# A helical minibinder on a flavodoxin-like domain

The starting design was an 84-residue minibinder that laid its second and third helices against a flavodoxin-like domain-containing protein from Atribacterota. All structures and judgments of binding here were computed, not measured.

Target sequence: MRVAFVYLGKDKALQQSTRYMINAFEKSGHTVKAIEIEDVSSPINLRPYDVIFIGASVVSAFGGKISPEVVNFLKGVAGMEGKKTVAYVRPSLFGTDKALRRLMANMESSGAFVTDFQAIKSDRDAQLLLERQLKKG

Starting design: MSIFERFEEKFEEIKKKKGKDKKAVLRQLERLHRLFRDALMDLAEKIEKEKGKGKKKEEDEKKLQELKIILSDFFDEMQKIKEQ

Modelled complex:
């Protein structure tokens, strides 16, 4: 498969979890593109990818606000209609569930089909997501 | 029976109609997939709020993982129908 991971590179914990998952996908024989949102200078077309992972950070103490950069990226992206997508967040003390719901709503507004979700507190959580996504299919 | 077992049964019922109107069937399956996913979000929140021994919480997390695999299988089945 051709897999894209789109995430906020300045959140180092999110970046580390994303790198962990990328390495697992590459070891399984997939082609992976890492897209740090800070590196995006013009609208991107994600149509060539078979699955797209979107990683967000929770930026409020509660209330579940997600990084505005991710929201803005999703407003401008092309190639998301009907696309298989996966949502993940680096959790906060409060509002992680709200943040996941907000992320998924923004992804659906771009036309994507959100097929899985995960709050990633540690490598263990990333492994659970990988187990579902790298199962024989 | 659990709400998730009812989702699985409904998924199979809707699949049986694909020979009549494939586009309508796919729309119904997509809606069911979203409802299943949202129910899993509710379950995940409930498990996160569980206190006490790690055993019960770990058992519930294992069940959640299994149900998320079933959700992924639903999407794969929808894609197969789309490609027919």
């Amino acid at each position: 498969m051709r897999v894209a991971f789109v995430y906020l590179g300045k959140d180092k914990a999110l970046q580390q979890s994303t790198r962990y998952m990328i390495n697992a996908f590459e070891k399984s024989g997939h082609t992976v593109k890492a897209i740090e949102i800070e590196d995006v200078s013009s609208p991107i077309n994600l149509r060539p990818y078979d699955v797209i992972f979107i990683g967000a950070s929770v930026v409020s103490a509660f209330g579940g606000k997600i990084s505005p950069e991710v929201v803005n990226f999703l407003k401008g992206v092309a190639g998301m209609e009907g696309k298989k997508t996966v949502a993940y967040v680096r959790p906060s003390l409060f509002g992680t569930d709200k943040a996941l719901r907000r992320l998924m709503a923004n992804m659906e507004s771009s036309g994507a089909f959100v097929t899985d979700f995960q709050a990633i507190k540690s490598d263990r959580d990333a492994q659970l997501l990988l187990e579902r996504q790298l199962k024989k299919g | 029976m659990s709400i998730f077992e009812r989702f699985e049964e409904k998924f199979e019922e809707i699949k049986k109609k694909k020979g009549k109107d494939k586009k309508a069937v796919l729309r119904q399956l997509e809606r069911l997939h979203r409802l299943f996913r949202d129910a899993l979000m509710d379950l995940a929140e409930k498990i996160e709020k569980e206190k006490g021994k790690g055993k019960k919480k770990e058992e519930d997390e294992k069940k959640l993982q299994e149900l998320k695999i079933i959700l992924s299988d639903f999407f794969d089945e929808m894609q197969k129908i789309k490609e027919q």

Helix 2 lay across the target's Met104, Phe113 and Phe117, forming salt bridges with Arg101, Glu108 and Lys121. Helix 3 reached from the target's Lys84 and Thr115 to Leu128 and Arg132. Below, residues numbered 82 or higher belong to the target, and the rest to the binder. Each trial was compared with the current lead, initially the starting design.

## The strand at Phe117 and its flanking helices

Trial 1 changed lysine 68 to glutamate and serine 72 to lysine. Lys68 had hydrogen-bonded to the backbone of the target's Phe117 and packed against Phe117 and the like-charged Arg132, which Ser72 only grazed. The variant was expected to be a much weaker binder, and could not be placed reliably. Glutamate might seem a natural partner for Arg132, but it cannot donate a hydrogen bond to a backbone carbonyl, which may have mattered more.

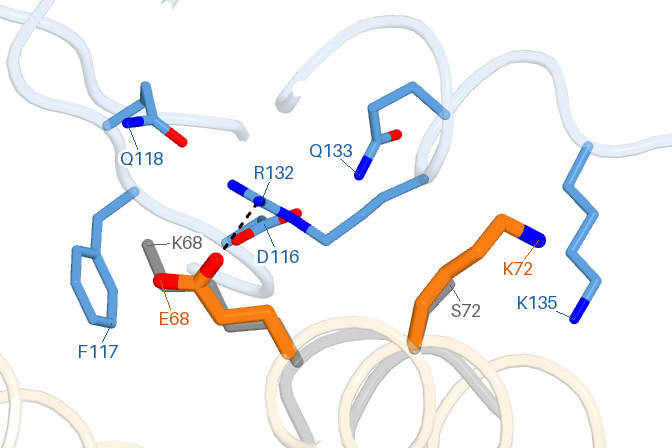
Lysine 68 to glutamate and serine 72 to lysine near Phe117 and Arg132, with old side chains gray, new ones orange and target residues blue. The close-ups each come from a single predicted structure, whose polar contacts are dashed; the text follows the consensus of the predictions, so the two can differ.

Trial 2 changed arginine 37 to tyrosine and glutamate 48 to leucine. Arg37 had packed against Met104 and Phe117, paired with Glu108 and hydrogen-bonded to the Val114 backbone; Glu48 had paired with Lys121. These changes were predicted to weaken binding greatly. Tyr37 touched only Met104 and Val114, and Leu48 met Thr96. A rigid ring may have fitted poorly at 37, although the lost Lys121 bridge could also have contributed.

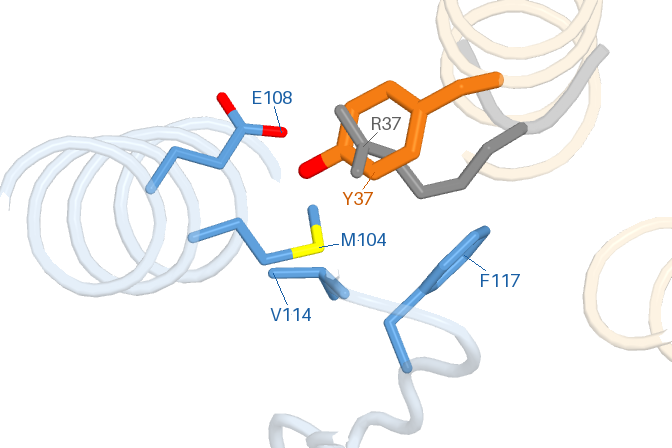
Arginine 37 to tyrosine among the target's Met104, Glu108, Val114 and Phe117.

In trial 3, the changes were aspartate 42 to tryptophan and lysine 68 to aspartate. Asp42 had formed a salt bridge with Arg101, and Lys68 had held the Phe117 backbone. Binding was predicted to be far worse, and no dependable arrangement emerged. Short, acidic aspartate probably could not replace lysine's reach or hydrogen bond, but the bulky tryptophan may have shared the blame.

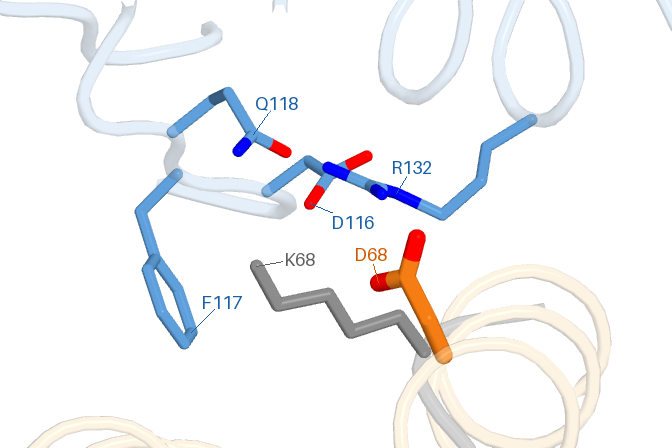
Lysine 68 to aspartate, overlaid on the earlier pose beside the target's Phe117 and Arg132.

Trial 4 changed arginine 37 to phenylalanine, at the Met104 and Phe117 patch, and glutamate 45 to aspartate. Glu45 had bridged to Arg101 while lying against the like-charged Asp97. The result was expected to be a weaker binder. Phe37 packed against Met104, Val114 and Phe117, but the binder's Glu30 and His33 lost their packing on Phe113 and Thr115, suggesting that the ring shifted the helix. Asp45 lost its bridge yet stayed near Asp97.

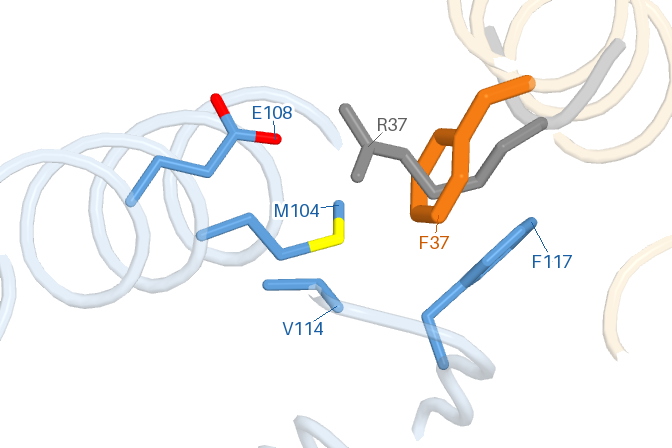
Arginine 37 to phenylalanine beside the target's Met104, Glu108, Val114 and Phe117.

## The charged margins and the packing between them

Trial 5 changed glutamate 45 to glutamine, between Asp97 and Arg101, and aspartate 76 to isoleucine, where the aspartate had brushed Lys84 and Lys135. Predicted binding was essentially unchanged, so the current lead stayed. Gln45 still touched Asp97, and Ile76 leaned on Lys136. Neutralizing position 45 removed both an attraction and a repulsion, which may have cancelled.

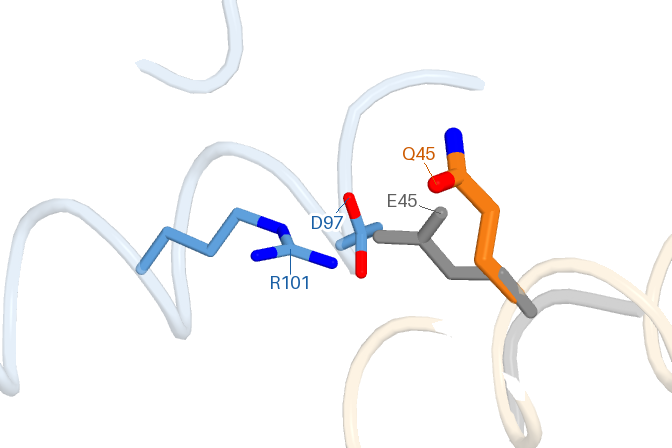
Glutamate 45 to glutamine next to the target's Asp97 and Arg101.

Trial 6 combined lysine 68 to glutamate with methionine 78 to arginine, replacing the Phe117 backbone partner and a side chain resting on Phe113. The pair was predicted to weaken binding severely, and the binder's position became uncertain. Glu68 had now fared badly with two different companions, pointing toward the missing lysine as the cause.

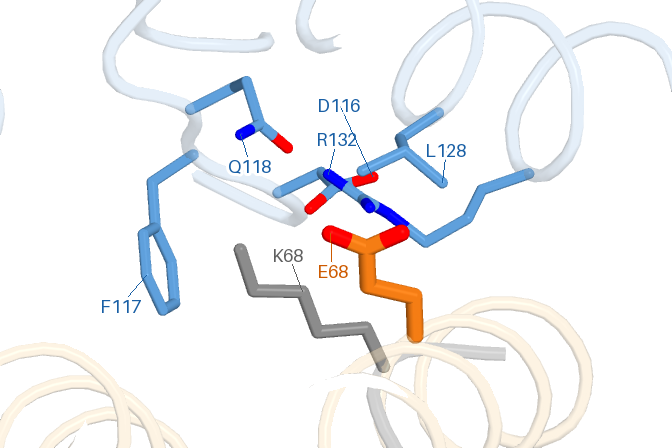
Lysine 68 to glutamate, superimposed on the earlier pose near the target's Phe117, Leu128 and Arg132.

Trial 7 changed arginine 34 to glutamate and leucine 71 to phenylalanine. Arg34 had only skimmed Glu108 and Phe113, as Leu71 had Thr115. This variant was predicted to bind worse. Glu34 made no lasting contact, perhaps repelled by Glu108. Phe71 packed against Thr115 and Phe117, but Arg37 lost Phe117 and His33 lost Thr115, so the ring may have displaced existing packing.

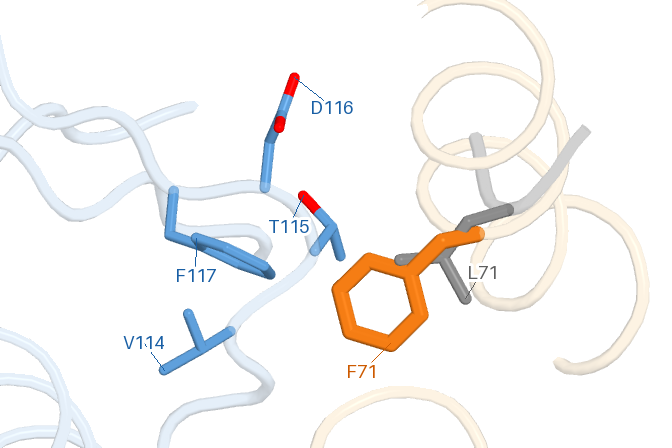
Leucine 71 to phenylalanine along the target's Val114, Thr115, Asp116 and Phe117.

Trial 8 changed aspartate 42 to glutamate and glutamate 45 to aspartate, exchanging two acids that had both paired with Arg101. The variant was expected to bind about as well as the current lead, and was not kept. Glu42 scarcely reached Arg101, but Asp45 held its bridge, and the binder's Ser72 gained a hydrogen bond to Lys135. One well-placed acid may have sufficed here.

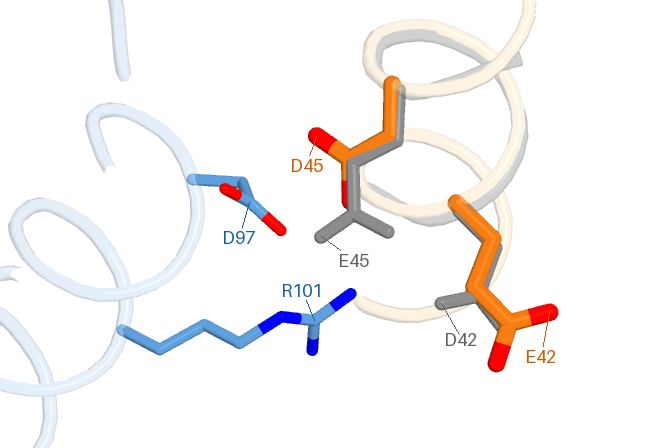
Aspartate 42 to glutamate and glutamate 45 to aspartate near the target's Asp97 and Arg101.

Trial 9 changed leucine 40 to phenylalanine and aspartate 73 to alanine. Leu40 had rested on Phe117, and Asp73 had paired with Lys135. The changes were predicted to weaken binding sharply. Neither replacement kept a stable target contact, and the binder's Glu48 lost its bridge to Lys121. The larger ring may have altered how helix 2 sat, though its effect could not be separated from losing Asp73.

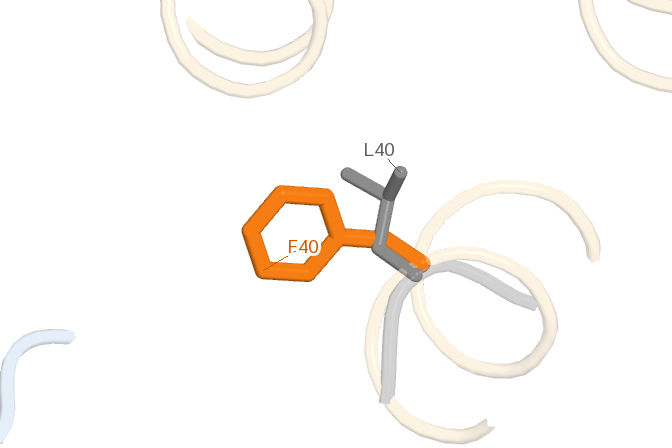
Leucine 40 to phenylalanine, with the old binder overlaid on the new pose and no target residue near enough to draw.

## The hydrophobic center and the Phe113 edge

Trial 10 changed arginine 37 to leucine and phenylalanine 74 to glutamine. Arg37 had combined packing with polar bonds to Glu108 and Val114, while Phe74 had no persistent target contact. The pair was predicted to strengthen binding and became the current lead. Leu37 packed against Val114 and Phe117, and the binder's Ala44 also reached Phe117. Arginine's polar bonds were therefore dispensable, and compact leucine probably suited this nonpolar patch better than the rings had. Gln74 stayed off the target, but an indirect contribution remained possible.

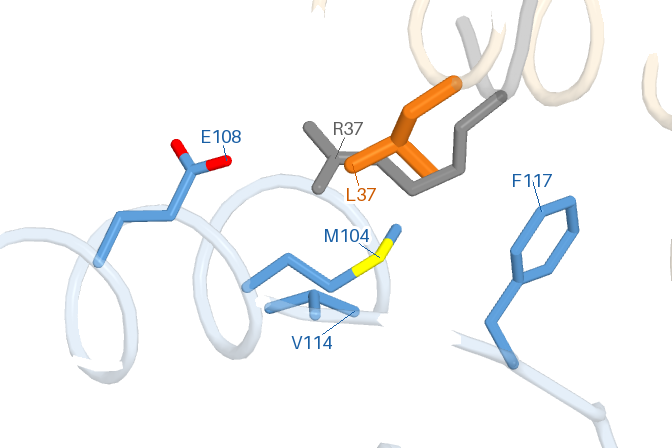
Arginine 37 to leucine amid the target's Met104, Glu108, Val114 and Phe117.

Trial 11 changed lysine 15 to alanine, away from the interface, and lysine 68 to leucine, at the Phe117 backbone. A far weaker binder was expected, with no trustworthy placement. Leucine removed the like charge beside Arg132 but offered no hydrogen bond, suggesting that nonpolar packing alone was insufficient there.

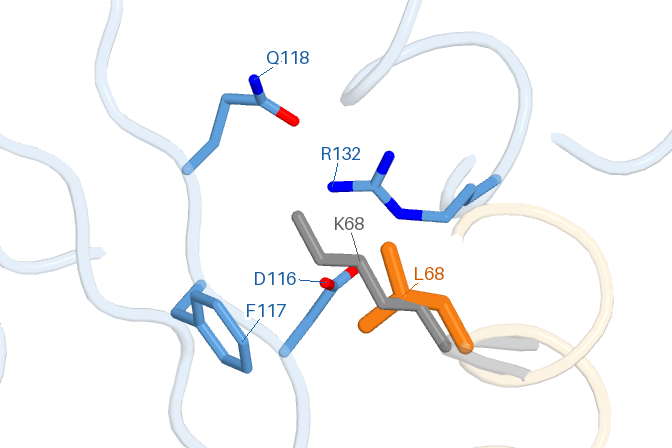
Lysine 68 to leucine, laid onto the earlier pose beside the target's Phe117 and Arg132.

Trial 12 changed isoleucine 69 to valine and phenylalanine 75 to serine. Ile69 had lain against Arg132, and Phe75 had covered Lys84, Phe113 and Thr115. The variant was predicted to bind worse. Val69 retained its contact, whereas Ser75 touched Phe113 and Thr115 but no longer Lys84. Losing the ring's broad surface was the likelier cause.

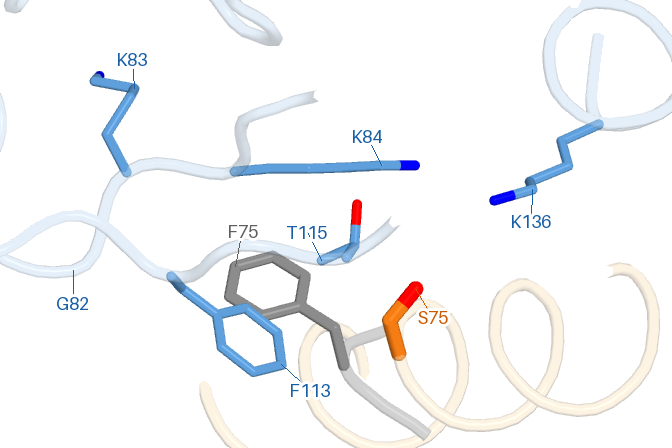
Phenylalanine 75 to serine facing the target's Lys84, Phe113 and Thr115.

Trial 13 changed glutamate 45 to aspartate and leucine 71 to methionine. Glu45 had bridged to Arg101 beside Asp97, and in the current lead Leu71 packed against Thr115. Together they were predicted to weaken binding. Asp45 lost the bridge while remaining near Asp97, and Met71 merely brushed Thr115 and Asp116. Either loss could have mattered; Asp45 had been tolerated only when its bridge survived.

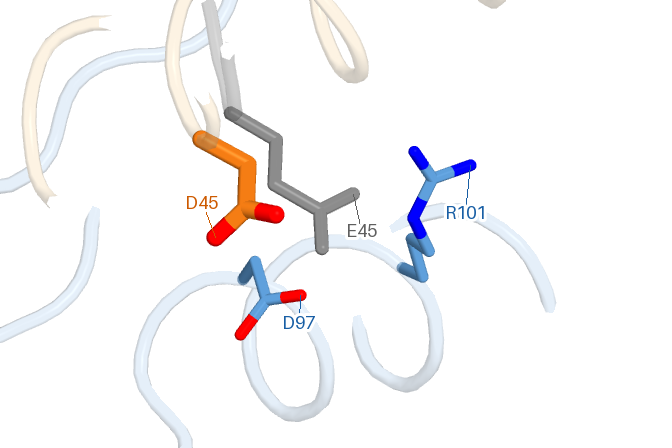
Glutamate 45 to aspartate alongside the target's Asp97 and Arg101.

Trial 14 changed phenylalanine 75 to tyrosine, over Lys84, Phe113 and Thr115, and aspartate 76 to isoleucine, where the current lead had a bridge to Lys84. Predicted binding hardly moved, and neither change was retained. Tyr75 preserved the packing, reached Lys83 and hydrogen-bonded to the Gly82 and Lys84 backbones, while Ile76 lost contact. The new bonds may have offset the lost bridge.

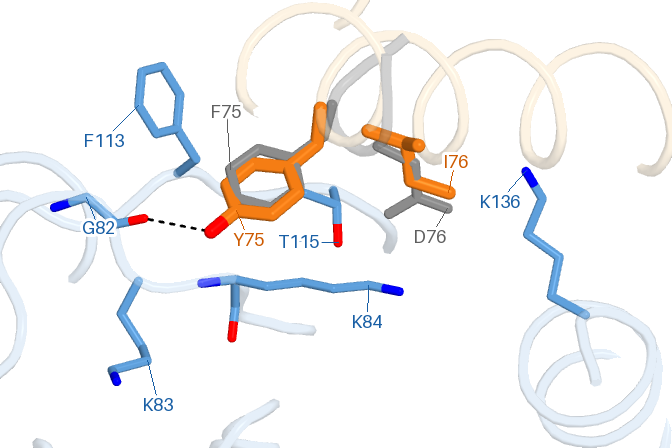
Phenylalanine 75 to tyrosine and aspartate 76 to isoleucine near the target's Gly82, Lys83, Lys84 and Phe113.

## Around Glu108 and Met104, and the outer surface

Trial 15 changed arginine 34 to phenylalanine and lysine 68 to leucine. In the current lead, Arg34 paired with Glu108 and Lys68 still held the Phe117 backbone. The variant was predicted to bind far worse and had no reliable pose. Because every replacement of Lys68 had ended this way, the result said little about Phe34.

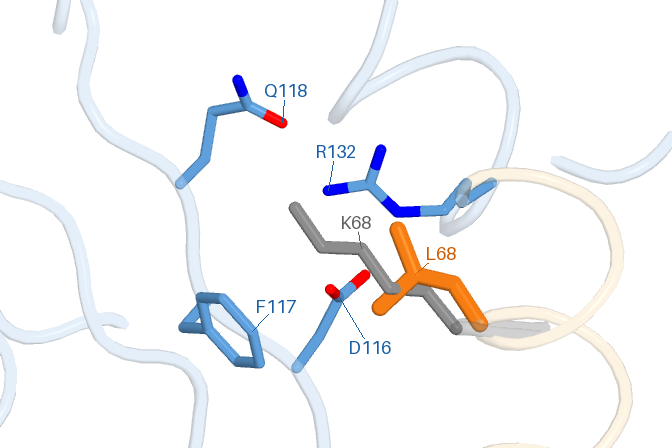
Lysine 68 to leucine on the earlier pose, with the target's Asp116, Phe117, Gln118 and Arg132.

Trial 16 changed arginine 34 to phenylalanine, at the Glu108 bridge, and methionine 41 to phenylalanine. Met41 had packed against Arg101, Met104 and Phe117. This variant was expected to be a stronger binder and became the current lead. Phe34 lay against Glu108 and Phe113, while Phe41 kept methionine's partners and added Asp97 and Leu100. The binder's Leu37 also reached Met104, and Asp38 paired with Arg101. The rings probably extended the nonpolar contact, though neither could be credited alone.

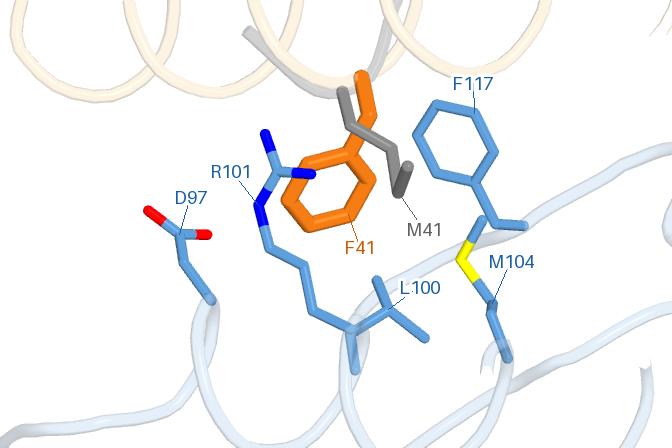
Methionine 41 to phenylalanine among the target's Asp97, Leu100, Arg101, Met104 and Phe117.

Trial 17 changed isoleucine 3 to lysine in helix 1 and glutamate 50 to methionine in a loop; neither had sustained contact with the target. The changes were predicted to leave binding about the same and were not kept. Both replacements also stayed clear of the target, which probably explained the indifference.

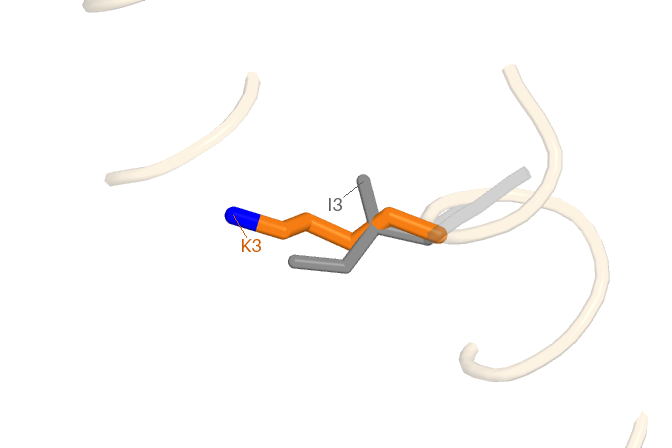
Isoleucine 3 to lysine, with no target residue close enough to show.

## What the target wants from a binder

The best design came from trial 16 and carried Phe34, Leu37, Phe41 and Gln74. It was predicted to bind far better than the starting design, with a confidently modelled interface.

Final design: MSIFERFEEKFEEIKKKKGKDKKAVLRQLERLHFLFLDALFDLAEKIEKEKGKGKKKEEDEKKLQELKIILSDQFDEMQKIKEQ

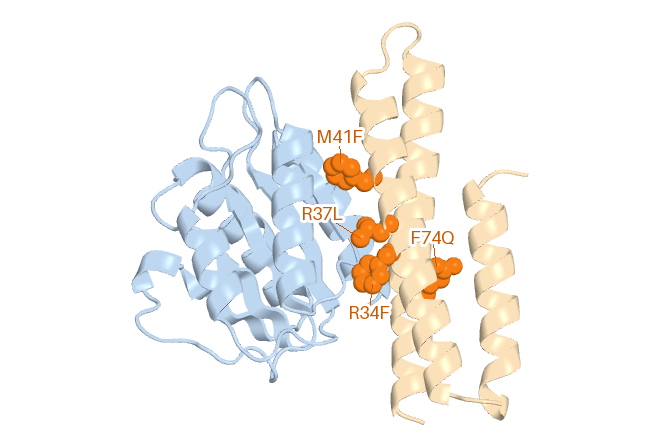
The whole final complex, with the target pale blue, the binder pale orange and side chains differing from the start as orange spheres.

The predictions favored a nonpolar face on helix 2: phenylalanine at 34 against the target's Phe113, leucines at 37 and 40 around Phe117, and phenylalanine at 41 against Leu100 and Met104. On helix 3, they favored lysine at 68 bonded to the Phe117 backbone, leucine at 71 and an aromatic ring at 75. Acids at the binder's margins complemented Arg101, Lys121 and the target's other lysines, although several salt bridges could be traded away.

The clearest thing to avoid was an acid or leucine in place of Lys68, despite the lysine's like-charged neighbor. Rings at 37, 40 or 71, serine at 75 and an unpaired aspartate at 45 also accompanied weaker predicted binding. Since all changes came in pairs, these preferences remained inferences.